The target was an anti-sigma factor antagonist from Planctomycetia. Its site was a largely helical surface with adjoining loops, where hydrophobic side chains lay among small polar and basic ones.

Target sequence: MAERQRIAVQIIGEMAVVRFADKKIIDSSNIEDMGDEMLSIVTGDHIKHVLLNFDGVEFMSSAALNKLINMDREVKKVGGVLRLCNLRAEILEVFTLTRLNRVFDIRKTESEALKAFGVTV

The starting binder was a nanobody (VHH), numbered here sequentially along its chain: QVQLQESGGGLVQPGGSLRLSCAASGRIPSDAIYSWFRQAPGKEREFVAVAFFQVSRTFYADSVQGRFTVSRDDAKNTVYLQMNSLKPEDTAVYYCAILQMDDGYLYYQYWGQGTQVTVSA

In silico complex, binder last:
């Protein structure tokens, strides 16, 4: 398993919880690395159920949103489920404006998201 | 500053087709997010489609899925909405919009003036 620098991954049973290293997901090189690291959960670790926890993330660019859309597509291809949680209000507003709030399964907190996966917290 | 101009609306019979154009002036980042909305008389503006061209993903409202297609001509700085199998319920003023992100600090949404589509027997 390659060392991940843009995300930290915690395995809980058959699912992964992802946390982000950067407060602002803006830099194109870091965004490409982040995208590759997220996809490796599915392709390398063979995990189908993924929670992205955005606690501490203050901003993200359109390029970052594109990586999330691609991650959702790849998780669905393997029959998995992707959920997001802890999106700050400003970012959630962008999701609403772009209808991504209807594309992604967004939960308010990690605890609520884990319950949706059937994990006791 | 971005300015948008829709065109291609008109009167069409049920089952017919129209192609709307959204011409953009000014500098448009390659990762800009394009949307189509519509508003029928006496109703709230409703979502029609959003396109993430960098990842080749487009999301449609359920009411238009399979009938409408979004495309882009980069050389003309123009986005299109191809509307097939039109129904009287599609009658509305159609608006295009662009969402831009400013390095994660501000989000800007620009709107066109709209073009009328009328579908009647």

All structures and binding outcomes were computed predictions, and none came from an assay. Each variant carried one mutation in the parent sequence, the best design up to that point.

The first variant, F52->Q, changed a CDR2 ring that rested against target I69 and L100. It was a far poorer predicted binder. The complex could not be modelled reliably, probably because a polar amide was a poor substitute for a ring on this hydrophobic patch.

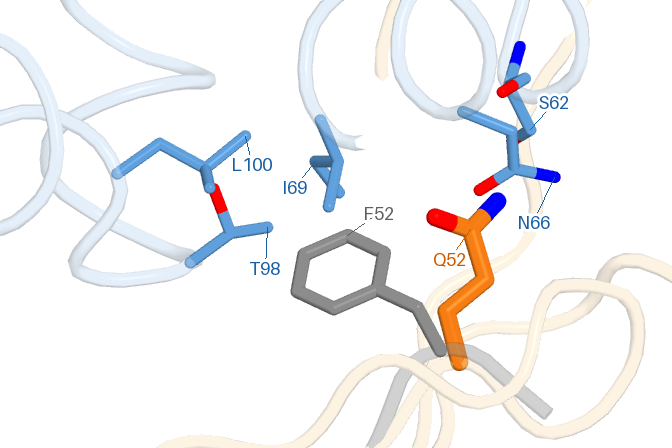
F52->Q laid onto the parent's pose, with the old side chain gray, the new one orange, and target S62, N66, I69, T98 and L100 blue. Only one of the repeated predictions is pictured each time, with dashes for its possible hydrogen bonds; the text goes by what most predictions agree on, which may be fewer bonds.

R57->I replaced a CDR2 arginine that touched target I69 and the similarly charged R73. The result was a poorer predicted binder. Isoleucine kept both neighbors, and binder Y105 reached target E90, but contacts from binder D31 to target S62 and binder Y107 to target V94 disappeared. Removing the charge repulsion was apparently not enough.

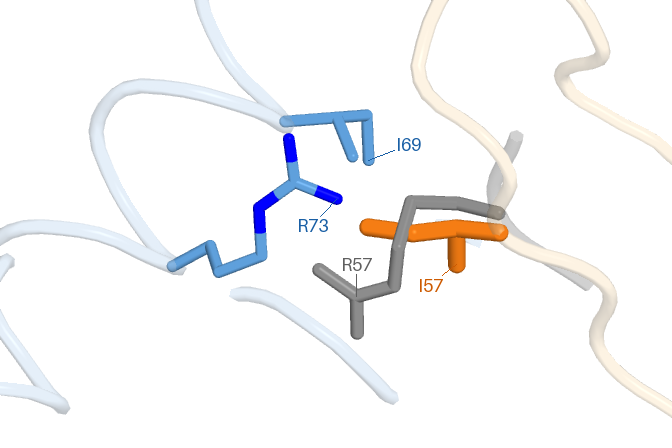
R57->I beside target I69 and R73.

In CDR3, M101->V shortened a side chain that lay against target S61, S62 and L65. This variant was a poorer predicted binder. Valine retained only S61, suggesting that it lacked the reach to fill this space.

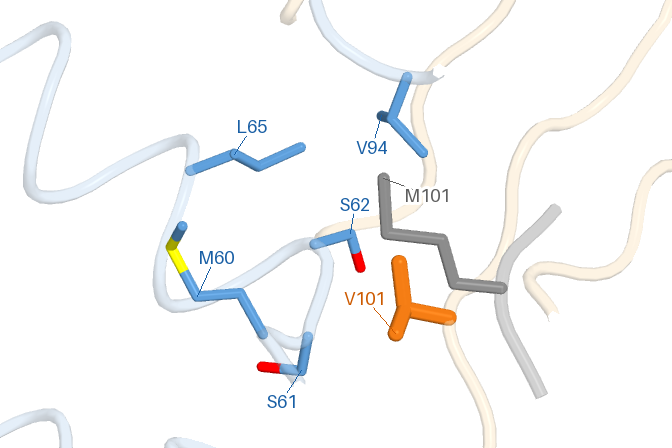
M101->V with target M60, S61, S62, L65 and V94.

Y107->W enlarged a CDR3 ring whose only partner was target V94. It gave a better predicted binder and became the parent sequence. Tryptophan kept V94 and added target S61, S62 and L65, while binder L99 met target L97 and binder Y105 met target I26. The broader packing probably outweighed the loss of the hydrogen bond from binder Q54 to target N66.

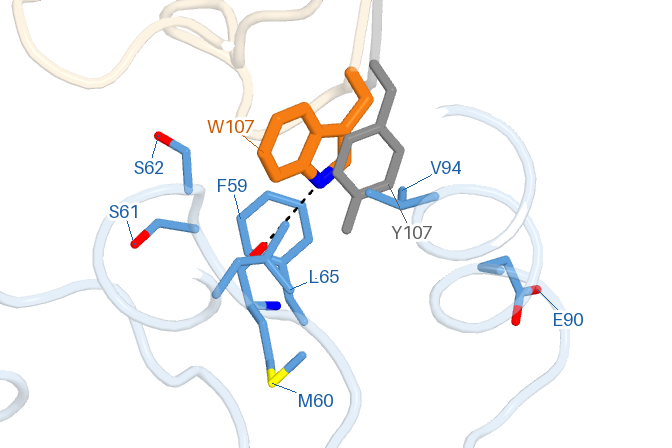
Y107->W among target residues including S61, S62, L65 and V94.

R57->P removed the arginine that, in this parent, touched target I69 and sat near R73. The variant was a poorer predicted binder. Proline still met I69, and binder F52 and F53 gained contacts, but binder V55 left target I69 and binder W107 left target L65. Proline's constrained backbone may have distorted CDR2.

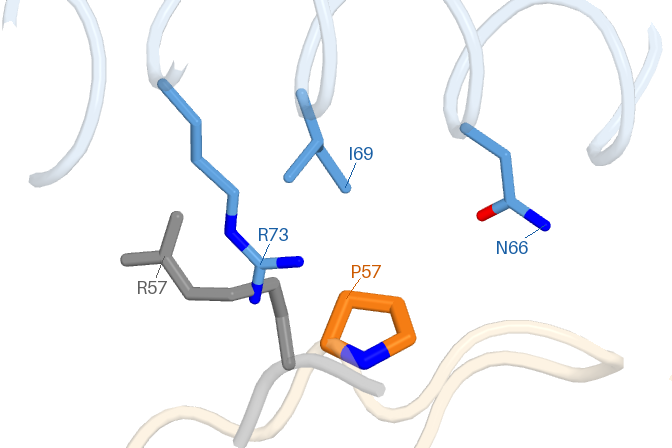
R57->P with target N66, I69 and R73.

R57->Y put a phenol in place of the same arginine beside target I69 and R73. Predicted binding was about the same, and the parent was kept. Tyrosine spanned target I69 and V103, and binder Q54 regained its hydrogen bond to target N66. Binder L99 lost target L97, however, which may have offset the gains.

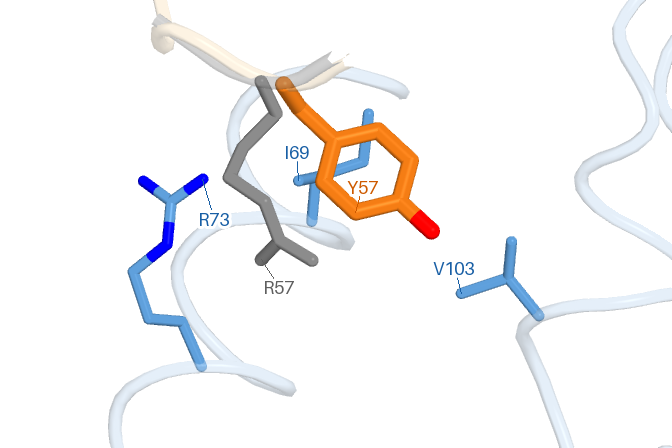
R57->Y with target I69, R73 and V103.

V50->L lengthened a CDR2 side chain that sat against target T98. This made a far poorer predicted binder, for which no dependable placement emerged. Since both residues are hydrophobic, crowding in a tight space was the likeliest cause.

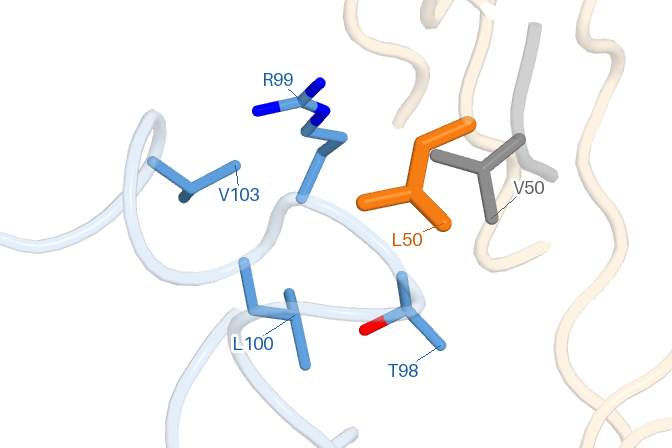
V50->L near target T98, R99, L100 and V103.

W107->N exchanged the CDR3 indole covering target S61, S62, L65 and V94 for a small amide. It was a poorer predicted binder. Asparagine made no lasting contact, and the nanobody shifted on the site. New interactions, including a salt bridge from binder D62 to target R102, apparently could not replace the surface the ring had covered.

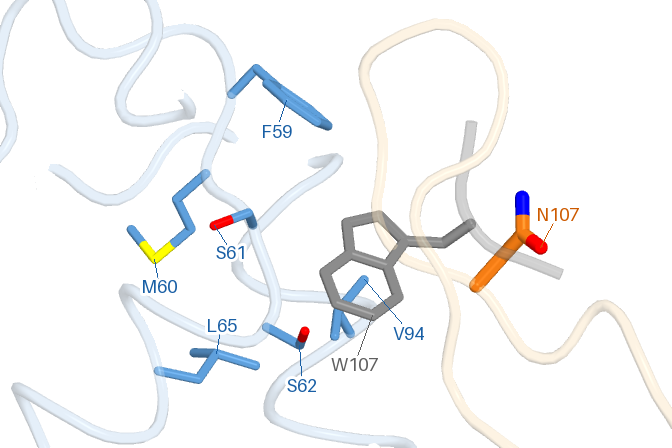
W107->N with target F59, M60, S61, S62, L65 and V94.

R57->G stripped away the side chain next to target I69 and R73. The variant was neither a better nor a poorer predicted binder and was not kept. Glycine only grazed R73, while binder F52 gained target T98 and binder Q54 bonded to target N66. Arginine therefore seemed to contribute little on balance.

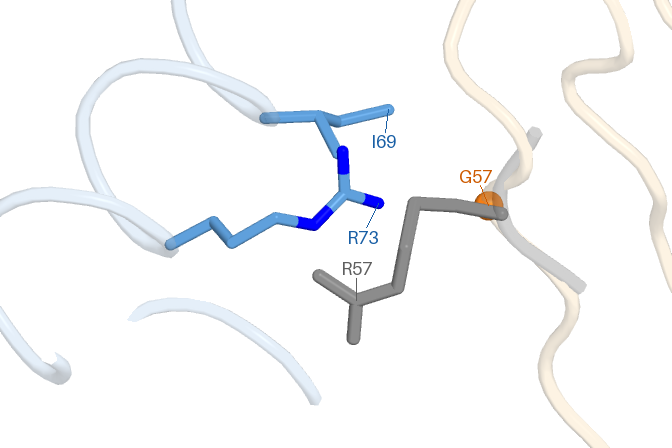
R57->G beside target I69 and R73.

S56->G trimmed a CDR2 serine that only brushed target R73. Predicted binding was essentially unchanged, so the parent stayed. Glycine was just as peripheral, although binder Q54 recovered its hydrogen bond to target N66. The serine hydroxyl appeared dispensable.

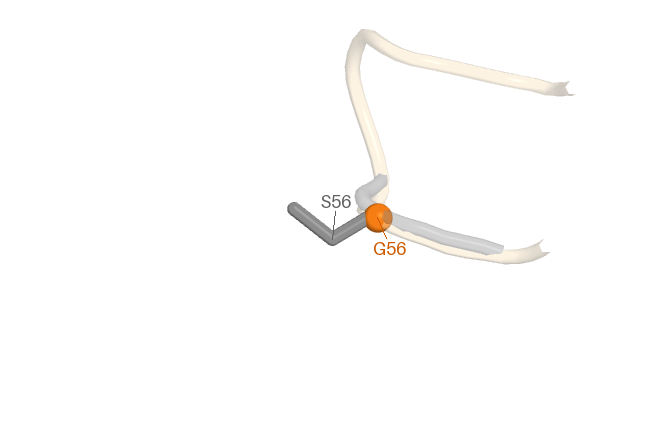
S56->G, with no target residue close enough to draw.

In CDR1, D31->F replaced an aspartate lying against target S62. A poorer predicted binder resulted. Phenylalanine touched the same serine and nothing changed elsewhere, so the contacts did not explain the decline.

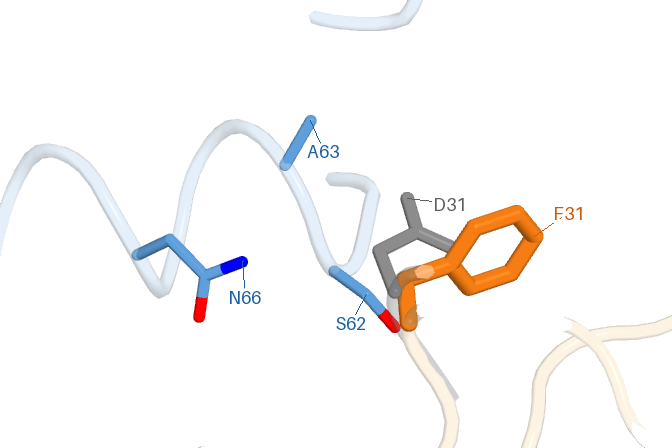
D31->F with target S62, A63 and N66.

R57->F substituted a plain aromatic ring for the arginine by target I69 and R73. This was a better predicted binder and was carried forward alongside W107. Phenylalanine bridged target I69 and V103. Binder F52 gained target T98, binder F59 gained target R99, and binder Q54 bonded to target N66 again. Tyrosine had done likewise, but here binder L99 also held on to target L97. The benefit probably came from a nonpolar ring fitting this patch, since the other uncharged replacements had not helped.

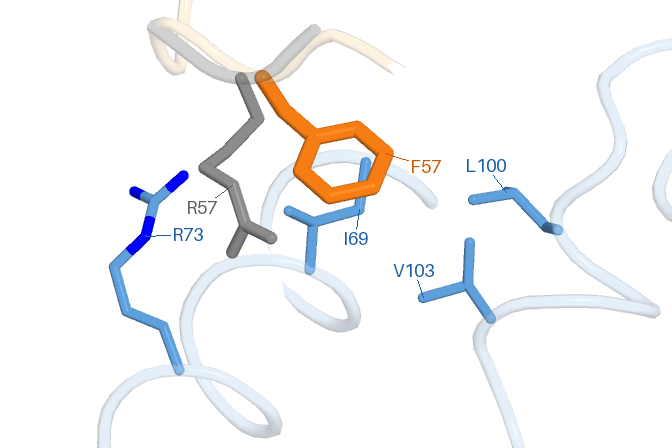
R57->F with target I69, R73, L100 and V103.

I33->N introduced an amide where a CDR1 isoleucine leaned on target T98. The variant was a poorer predicted binder. Asparagine left T98 and merely skimmed target S62 and N66, while binder Y105 lost target I26 and binder W107 lost target S61. The hydrophobic contact may have helped to seat CDR3 as well.

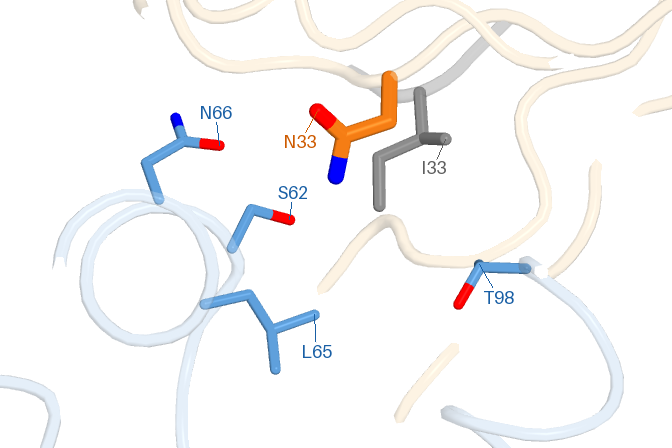
I33->N with target S62, L65, N66 and T98.

V55->M altered a CDR2 valine that nestled among target N66, I69 and N70, with a backbone hydrogen bond to target R73. It proved a far poorer predicted binder. Methionine kept all of these except I69. The compact valine probably fitted more snugly, though the lost contact only partly explained so large a drop.

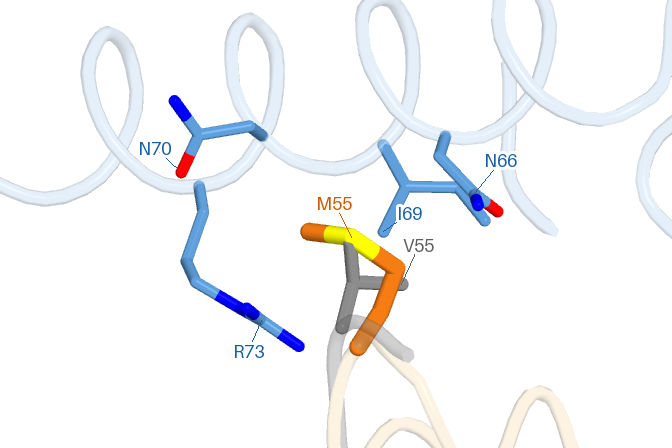
V55->M with target N66, I69, N70 and R73.

M101->H replaced the CDR3 methionine, which by then touched only target S61. The outcome was a better predicted binder, and H101 joined F57 and W107 in the parent sequence. Histidine contacted target F59, S61 and S62 and hydrogen-bonded to both the backbone and side chain of S62, while binder Y105 gained target K24. A polar ring likely suited this junction of loop and helix, offering bonds that neither methionine nor valine had made.

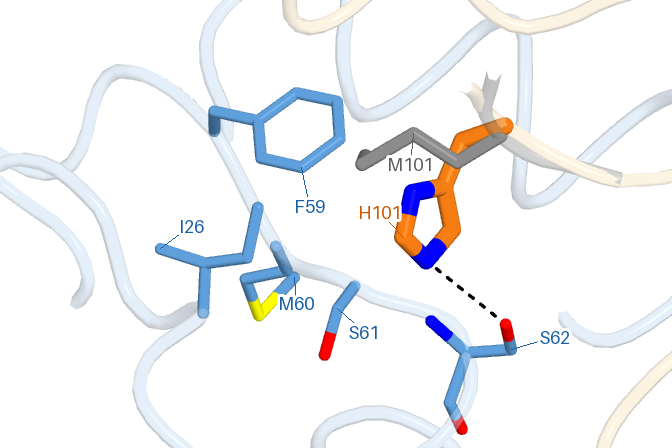
M101->H with target I26, F59, M60, S61 and S62.

Y105->W enlarged a CDR3 ring lying across target K24, I26 and F59. It was a comparable predicted binder, and tyrosine was retained. Tryptophan held I26 and F59 but lost K24, so extra ring area seemed to offer nothing on these loops.

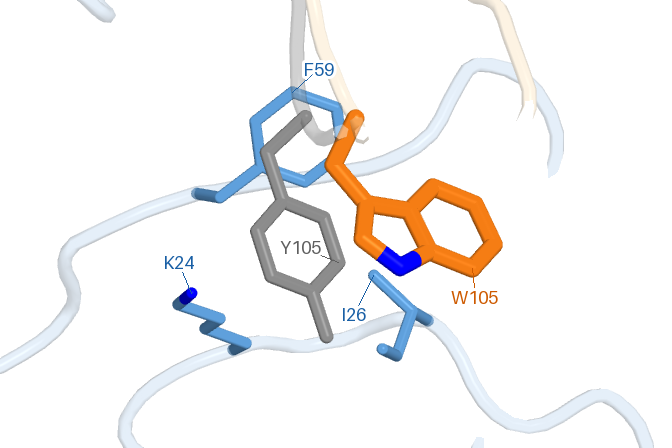
Y105->W with target K24, I26 and F59.

S56->T added a methyl group to the CDR2 serine at the fringe of target R73. This variant was a far poorer predicted binder. Its backbone formed a hydrogen bond to R73, but binder I33 lost target T98, binder V55 lost target N70, and binder D31 moved from target S62 toward A63 and N66. Given that glycine was tolerated, branching near the backbone may have strained the loop and unsettled its neighbors.

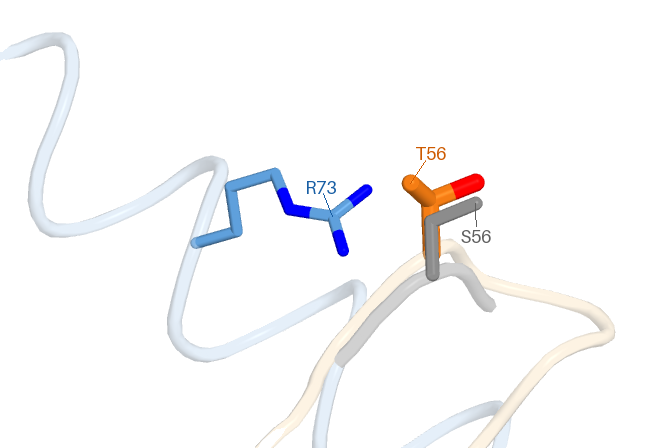
S56->T beside target R73.

D31->H changed the CDR1 aspartate, which touched target S62 and now also hydrogen-bonded to the backbone of target A63. It was a poorer predicted binder. Histidine made only a backbone hydrogen bond to S62. As phenylalanine had also fared worse, a small carboxylate probably suited the start of this target helix better than a ring did.

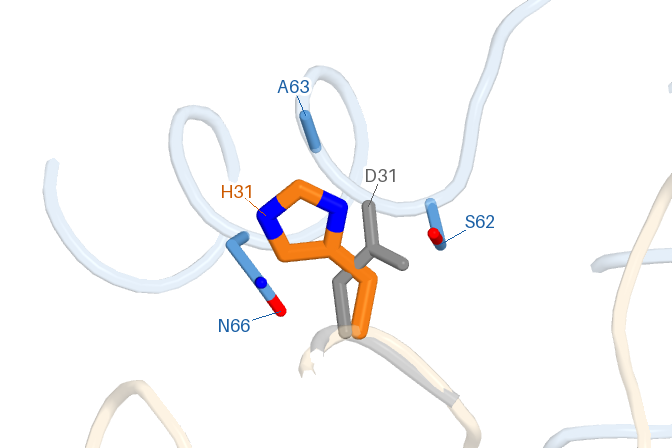
D31->H with target S62, A63 and N66.

The best design combined R57->F, M101->H and Y107->W. It was a far better predicted binder than the starting nanobody, and its interface was modelled with confidence.

Final sequence: QVQLQESGGGLVQPGGSLRLSCAASGRIPSDAIYSWFRQAPGKEREFVAVAFFQVSFTFYADSVQGRFTVSRDDAKNTVYLQMNSLKPEDTAVYYCAILQHDDGYLWYQYWGQGTQVTVSA

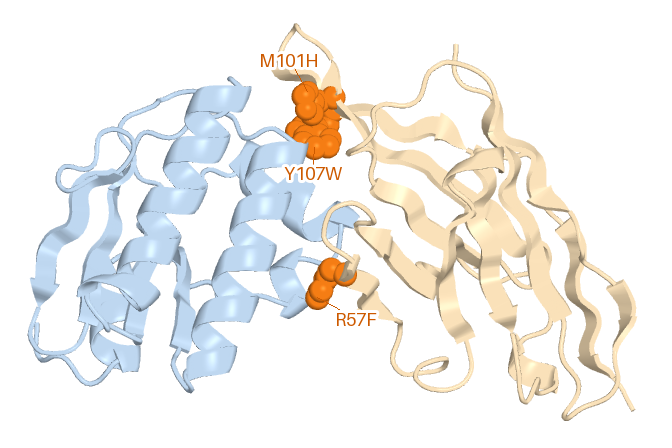
The final complex, with the target pale blue, the binder pale orange and the side chains that differ from the start as orange spheres.

Overall, the predictions favored aromatic cover over the target's hydrophobic helical surface: binder F52 on target I69, T98 and L100, binder F57 on target I69 and V103, and binder W107 stretching from target F59 to L65 and V94. Around target S62 and A63 they favored hydrogen-bonding side chains, namely histidine at binder position 101 and aspartate at 31. Either tyrosine or tryptophan served at binder position 105, against target I26 and F59.

Between these anchors, the predictions favored keeping the binder's compact hydrophobic residues, with I33 and V50 against target T98 and V55 against target I69, and serine or glycine at binder position 56. The binder changes they disfavored were longer side chains at 50 and 55, branching at 56, amides at 33, 52 and 107, rings at 31, valine at 101, and isoleucine or proline at 57.